# Fitting a nanobody to a helical face of rubrerythrin

The surface covered by this nanobody was a largely helical face of an Alteromonadales rubrerythrin, where acidic side chains alternate with hydrophobic patches. All structures and binding outcomes here were computed, and none has experimental support.

Target sequence: MRFESARDALKHAKEFHQKLVVFYQKLAKDENIPRTQLLLEYMISEEKKLAESLTHYEKNTPSGVLDTWLQYANDQEILKLPIVKNHPSTQSMDDILELSMQMSDELIAVYQVVAEQVDEHKVKDIFNNLADMQWQKQKRISMNFDRFMDI

Starting nanobody: EVQLVESGGGVVQPGGSLRLSCAASGFTISDYSMYWYRQAAGIERELIAAIYSGGIIQYVDSVKGRFTISRDNSENTMYLQMNSLRAEDTGLYYCARRRFGFGFYYGSSSGVRSWGQGTLVTVSS

This is the structural model for those sequences.
Amino acid sequence: MRFESARDALKHAKEFHQKLVVFYQKLAKDENIPRTQLLLEYMISEEKKLAESLTHYEKNTPSGVLDTWLQYANDQEILKLPIVKNHPSTQSMDDILELSMQMSDELIAVYQVVAEQVDEHKVKDIFNNLADMQWQKQKRISMNFDRFMDI
Amino acid sequence: EVQLVESGGGVVQPGGSLRLSCAASGFTISDYSMYWYRQAAGIERELIAAIYSGGIIQYVDSVKGRFTISRDNSENTMYLQMNSLRAEDTGLYYCARRRFGFGFYYGSSSGVRSWGQGTLVTVSS
């Protein structure tokens, strides 16, 4: 997948969060362990909030700012968003957490790569803020799970 | 059982090159984000490079432009090509699959699910 503008990158990030909501909902449907179900419900809520935040940036940023062309777009691996995989070992709470953290780390990397490639300072700030927001989600999940796992 | 085995370390002069390998078993390496850490004597392990499952690559500033991370999915092996080596690159090098953490720049090793034994790189004049 190739991103040609900052708007394209935001659109694909929003779609990614929507796919994660569906993915976690599927896992939650068959989950019988209460602590794992609580994790999945927390993650669904966080992914929905992130999708809403991306919509907010899209609506509240002047059009011309988001239509800035990415300075470098010929290497598709740099701008590739993570692919959600149906993995047999994603049944345990630990496996779900690890997958979530991998996907979060990869999305942060995408935002940081976009911020590095653009010249427009307003676009740099948007993508740096998105990376920070994603990092804060990852931090909250880690802190909540340390408490759950230590009990 | 997840296992990681590092190899390719050795003694090299400043400006030299080494290629490290991380052979993985018990999981498919392309399904996970994989990491290189290094540890100098008396210092905590530091994250230096990552290759994410989607193919995005990141480096810390001190190795950017000199080190190249890659993977060979048919061999289930990750590599670290290290060029223009400096004395400060001396240390034990570990590959890792992280359990969870605080992202690349926040560098904690606390989320690592498994470590290999490490491979020693010595850069000396």
């Amino acid at each position: 997948m190739r991103f040609e503008s900052a708007r394209d990158a935001l659109k694909h990030a929003k779609e990614f969060h929507q796919k994660l909501v569906v993915f976690y909902q599927k896992l939650a449907k068959d989950e019988n362990i209460p602590r794992t179900q609580l994790l999945l419900e927390y993650m669904i809520s966080e992914e929905k909030k992130l999708a809403e935040s991306l919509t907010h940036y899209e609506k509240n940023t002047p059009s011309g700012v988001l239509d800035t062309w990415l300075q470098y777009a010929n290497d598709q691996e740099i701008l590739k968003l993570p692919i959600v995989k149906n993995h047999p070992s994603t049944q345990s709470m630990d496996d779900i957490l690890e997958l979530s953290m991998q996907m979060s780390d990869e999305l942060i990397a995408v935002y940081q790569v976009v911020a590095e490639q653009v010249d427009e300072h307003k676009v740099k700030d948007i993508f740096n803020n998105l990376a920070d927001m994603q990092w804060q989600k990852q931090k909250r999940i880690s802190m909540n799970f340390d408490r759950f796992m230590d009990i | 059982e997840v296992q990681l085995v590092e190899s390719g370390g050795g003694v090299v002069q400043p400006g030299g090159s080494l290629r490290l390998s991380c052979a993985a078993s018990g999981f498919t390496i392309s399904d996970y984000s994989m990491y290189w850490y290094r540890q100098a004597a008396g210092i905590e392990r530091e994250l230096i490079a990552a290759i994410y499952s989607g193919g995005i690559i990141q480096y810390v500033d001190s190795v950017k432009g000199r080190f190249t991370i890659s993977r060979d999915n048919s061999e289930n092996t990750m590599y670290l090509q290290m060029n223009s080596l400096r004395a400060e690159d001396t240390g034990l090098y570990y590959c890792a699959r992280r359990r969870f953490g605080f992202g690349f720049y926040y560098g904690s090793s606390s989320g690592v699910r498994s470590w290999g034994q490490g491979t020693l790189v010595t850069v000396s004049s």

Residues are numbered sequentially along each chain, not by an antibody scheme. Every mutation was in the binder, and each variant was built on the best design so far.

## CDR3 and the helical face

The first variant carried I56P, F100R and Y105H, and predicted binding worsened sharply. In the starting design, binder I56 had rested against target I78 and V110, F100 against target L97, M101 and M149, and Y105 had grazed target Q112. The variant could not be placed reliably. Arginine may have suited that greasy patch poorly, or proline may have distorted CDR2. The starting design was kept.

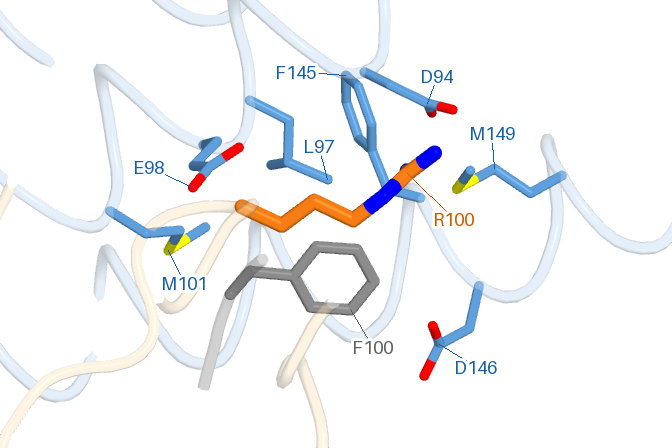
F100R laid onto the earlier pose, with the old side chain gray, the new one orange and target residues, including L97, M101 and M149, blue. Each close-up shows one of several predicted models, with close polar atoms joined by dashes; only those that persist from model to model count as bonds in the text.

For the modelled complex, S33A with Y106R was an affinity-enhancing change. Binder R106 kept the tyrosine's packing against target W135 and added a salt bridge to target D132. Arginine suits such a spot because it can lie along an aromatic ring while reaching a carboxylate. Binder residue 33 traded a light touch on target Q102 for similar ones on D105 and E106, and a backbone hydrogen bond to target E106 passed from binder G54 to S53. Both mutations were carried forward, their separate contributions unknown.

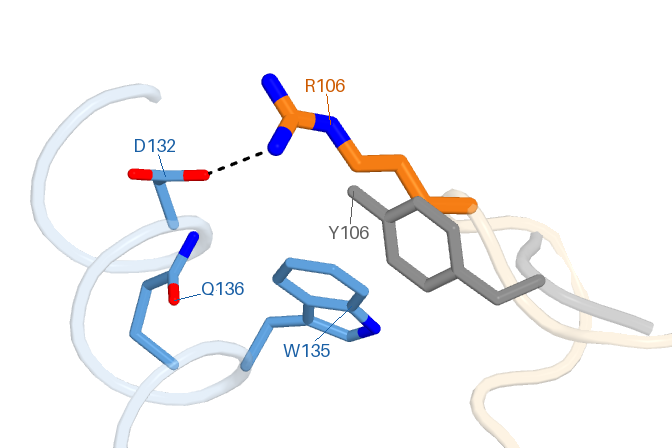
Y106R beside target D132, W135 and Q136.

With I57T, R98G and F100L, the binder was expected to bind much more tightly. Binder F100 had packed against target M101, whereas L100 made a backbone hydrogen bond to target D105. The backbones of binder G101 and F102 also gained bonds to that aspartate, and G101 reached target S104. Binder T57 only brushed target V113, and residue 98 had no lasting contact before or after. Perhaps glycine's flexibility and the smaller leucine let CDR3 settle against the helix. This became the best design so far.

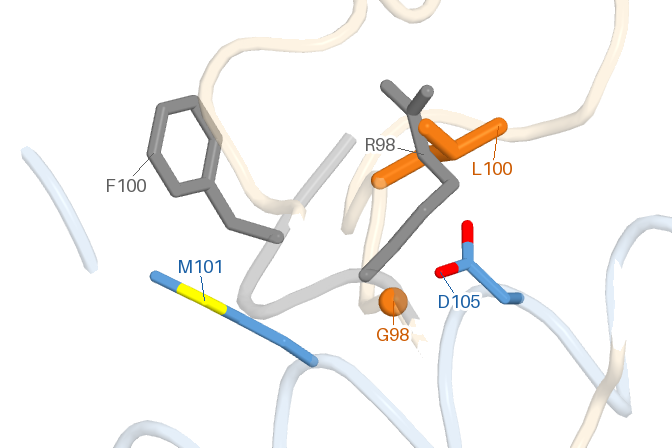
F100L and R98G with target M101 and D105.

## CDR1, CDR2 and their CDR3 neighbors

Next came A33S, T57I and S109A, for which computed binding fell steeply. The pose shifted, with the restored binder S33 pressing on target Q102. Binder I57 lost the light contact with target V113, and residue 109 stayed out of contact. Although other contacts appeared, binder G101 lost its bonds to target S104 and D105. Since G98 and L100 were still present, they apparently could not guarantee that arrangement alone.

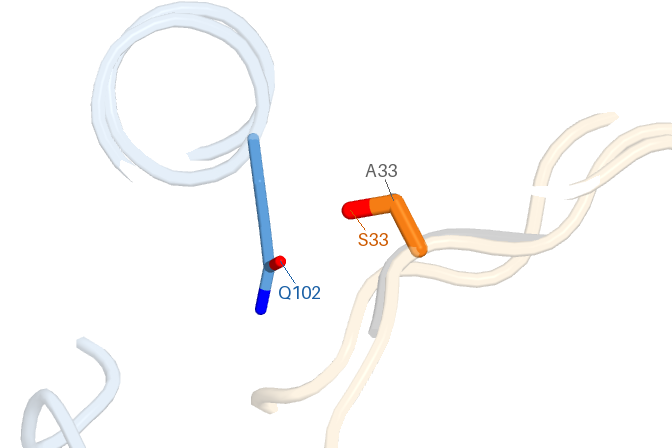
A33S near target Q102, with the old binder laid onto the new pose.

The S53R, I56Y and R106F variant was predicted to be strongly affinity-reducing. Binder S53 had hydrogen-bonded to target E106 through both backbone and side chain, and I56 had sat on target A109 and V110. No trustworthy pose emerged. Larger residues may have crowded CDR2, and phenylalanine could not replace the arginine's salt bridge to target D132.

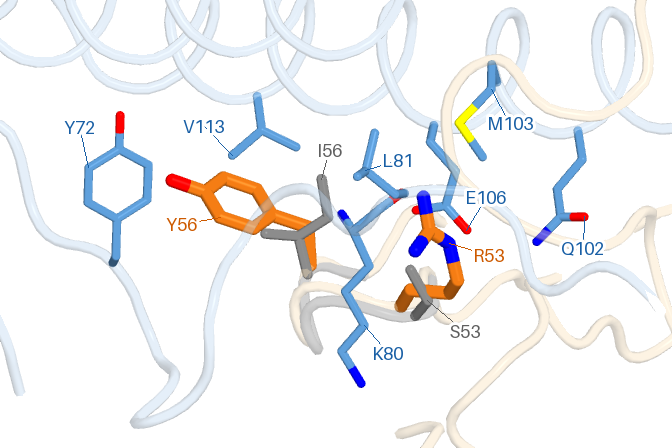
I56Y and S53R laid onto the earlier pose, near target K80, E106 and V113.

With L100P, G101A and F102P, the binder was expected to hold far less tightly. All three original residues had bonded to target D105 through their backbones, and binder F102 had also lain against target W135, Q138 and K139. The new contacts were uncertain, but proline lacks an amide hydrogen and restricts the backbone, making it a plausible misfit in a loop gathered around a carboxylate.

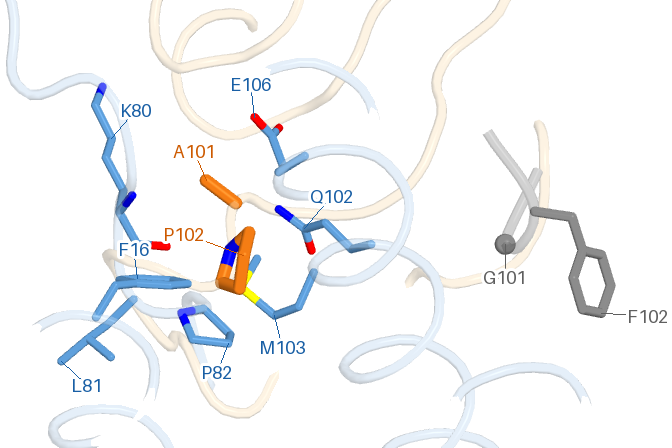
F102P and G101A laid onto the earlier pose, with target K80, Q102 and E106 among the residues drawn.

For D31I with G54K, the prediction was much poorer binding. Binder D31 had leaned on target I83, while G54 had skimmed target N74, Q76, E77, I78 and E106. The variant had no dependable placement. Lysine might look attractive near those glutamates, but there may have been too little room for it.

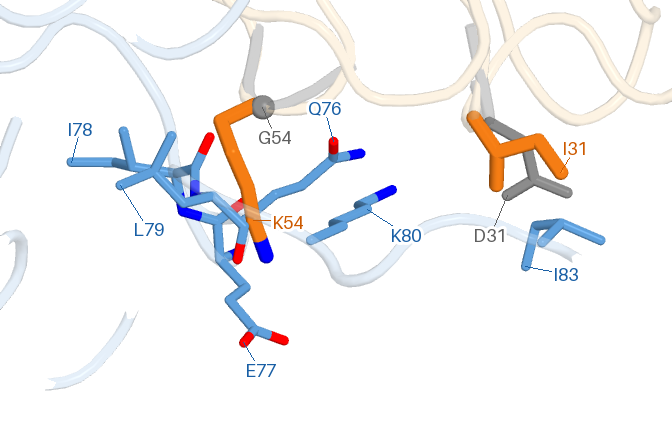
G54K and D31I laid onto the earlier pose, by target Q76, E77, I78 and I83.

In the computed complex, S53N with G103T reduced affinity greatly. Binder S53 had bonded to target E106, and the G103 backbone to target D105. The resulting pose was too uncertain to interpret, though either larger side chain could have upset these close polar contacts.

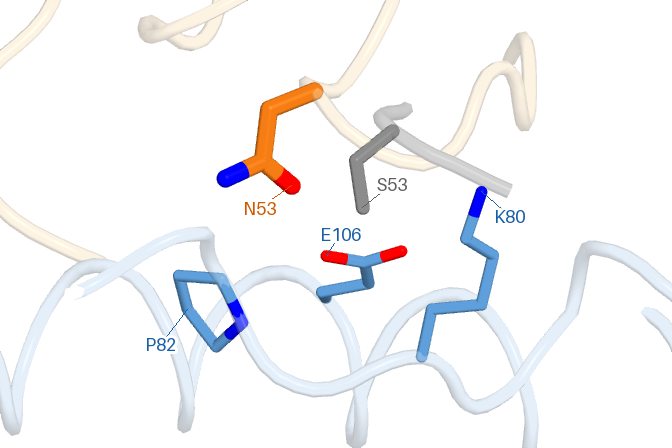
S53N with target K80, P82 and E106.

With Y32N and R99N, much weaker binding was expected. Binder N99 still packed against target M101 and Q102, and N32 still grazed Q102, though no longer target E106. Elsewhere, binder Y105 gained contacts with target I108, A131 and D132, but G101 lost its bond to target S104 and F102 its packing on target K139. The local contacts explained little, so the cost may have come from rearranging CDR3.

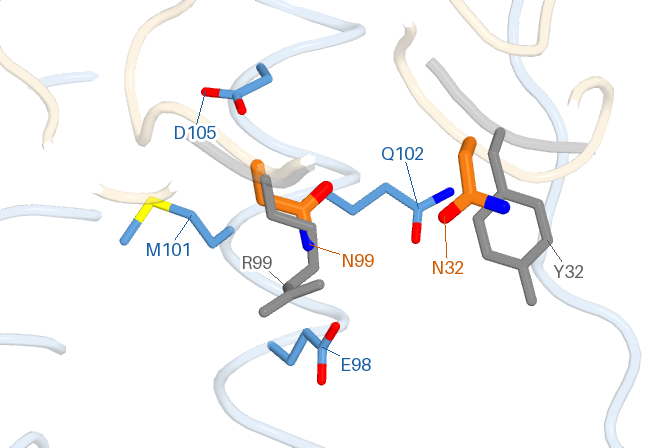
R99N and Y32N with target E98, M101, Q102 and D105.

## The CDR3 tip and the surrounding rim

When L100K and Y105N were tried, predicted binding dropped a long way. Binder L100 had supplied a backbone bond to target D105, and Y105 had rested on target Q112. No clear pose was found. Lysine can make the same backbone bond in principle, so its charge or the loss of the tyrosine ring may have mattered instead.

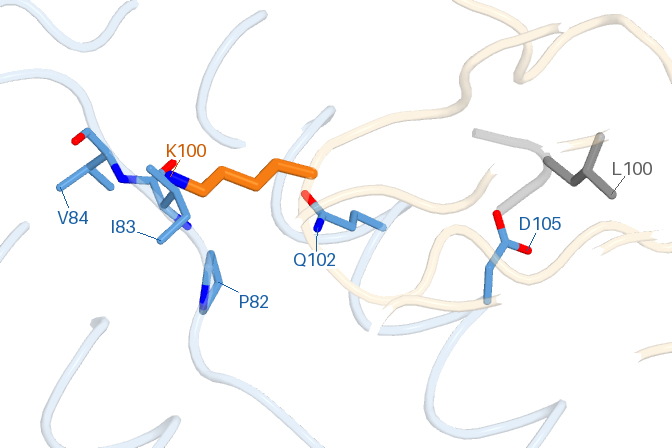
L100K laid onto the earlier pose, near target I83, Q102 and D105.

The combination of D31W, F102M and R106I was modelled as a large loss of affinity. It altered the binder's contact with target I83 and both side chains lying on target W135, and left the placement unresolved. Plausibly, methionine replaced the flat phenyl ring poorly, while isoleucine gave up the charge pairing with target D132.

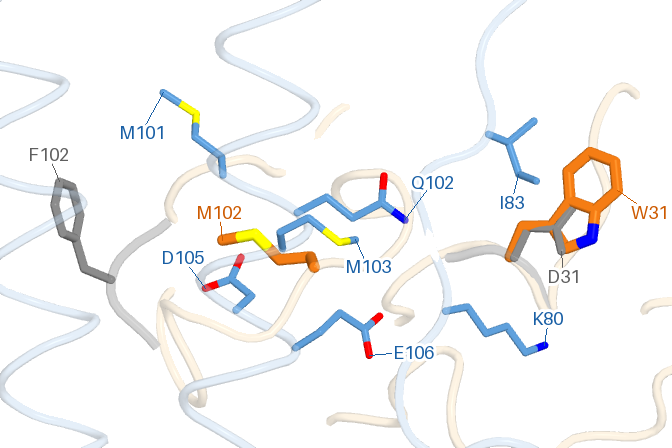
F102M and D31W laid onto the earlier pose, with target I83, M101, D105 and E106.

With D31E, G54N and G101A, the nanobody was expected to bind far more weakly. Binder E31 made a backbone bond to target Q102, and N54 lightly touched target E106 and V110. Binder A101 kept the bond to target D105 but not S104. The pose moved, costing binder G103 its bond to target D105 and Q58 its packing on target A109. Even a methyl group at binder position 101 may have been too much, although the other mutations could also have caused the shift.

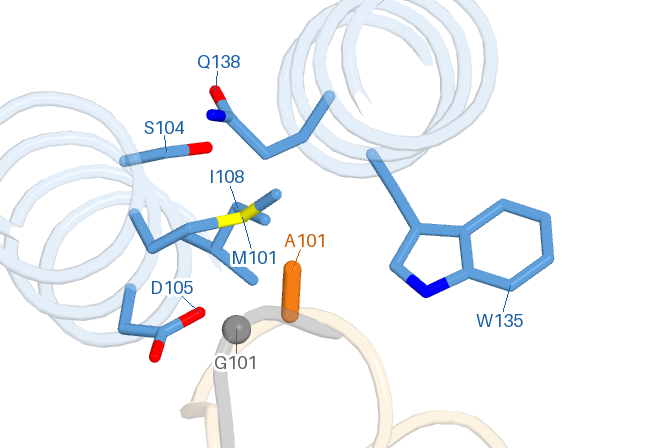
G101A among target M101, S104, D105 and W135.

For A33S, L100I and G101S, computed binding deteriorated heavily. Binder I100 preserved the backbone bond to target D105, and S33 just reached target Q102. Binder S101, however, lost both of glycine's bonds and merely brushed target M101 and D105. This again suggested that the turn fitted best with glycine.

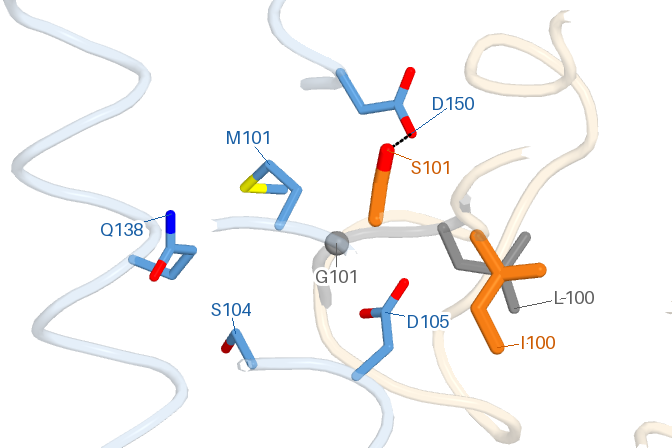
G101S and L100I with target M101, S104 and D105.

The S30E, D31M and F102R variant was another strongly affinity-reducing change in the predictions. The binder's S30 backbone had bonded to target K80, and D31 had met target I83. No reliable pose showed what replaced them. Arginine at binder position 102 may also have been unwelcome beside the positive charge of target K139.

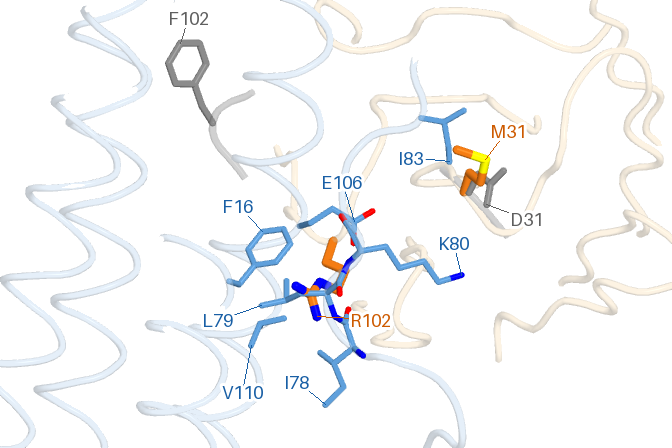
F102R and D31M laid onto the earlier pose, with target I78, K80, I83 and E106.

With T57I, F102L and G103Y, a far looser hold was expected. Binder T57 had only grazed target V113, but F102 and G103 had both bonded to target D105. The new arrangement could not be established. Leucine may have covered target W135 less well, and tyrosine may have overfilled the turn.

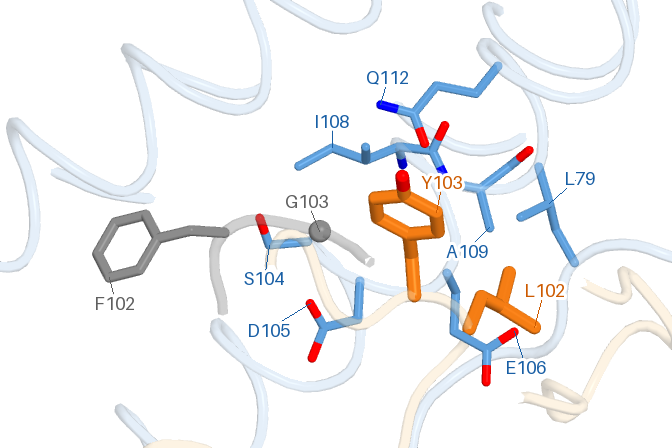
F102L and G103Y laid onto the earlier pose, near target S104, D105, I108 and A109.

## The interface as a whole

The best design overall was the third variant, carrying S33A, I57T, R98G, F100L and Y106R. It had a confidently modelled interface and was predicted to bind far better than the start.

Final nanobody: EVQLVESGGGVVQPGGSLRLSCAASGFTISDYAMYWYRQAAGIERELIAAIYSGGITQYVDSVKGRFTISRDNSENTMYLQMNSLRAEDTGLYYCARGRLGFGFYRGSSSGVRSWGQGTLVTVSS

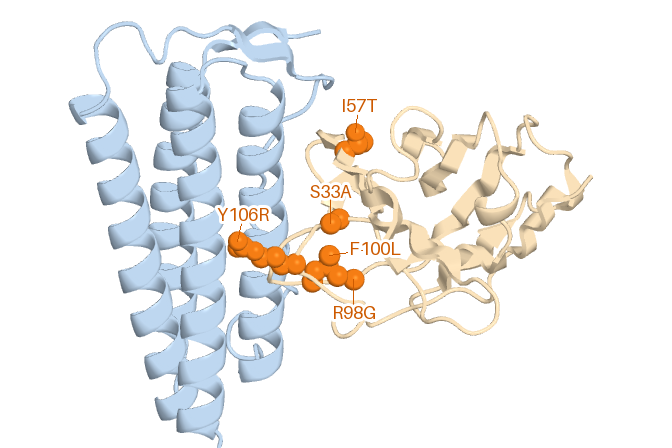
The final complex, with the target pale blue, the binder pale orange and side chains that differ from the start as orange spheres.

The predictions favored a CDR3 whose backbone, from binder L100 through G103, hydrogen-bonded to target D105, with glycines at 101 and 103. Beside it, they favored aromatic F102 against target W135, Q138 and K139, and R106 spanning target W135 and D132. Binder R99 packed against target M101 and Q102, while R113 paired with target E98.

In CDR2, the preferred pattern was a small hydrogen-bonding S53 at target E106, glycine at 54, and Y52 and I56 offering nonpolar surface around target A109. Binder A33, T57 and G98 belonged to the favored combination despite making little or no contact.

The predictions argued against prolines in the contacting loops, larger residues in place of the interface glycines, and positive charge added simply because the surface is acidic. Because every variant combined mutations, these preferences are inferences from groups of changes.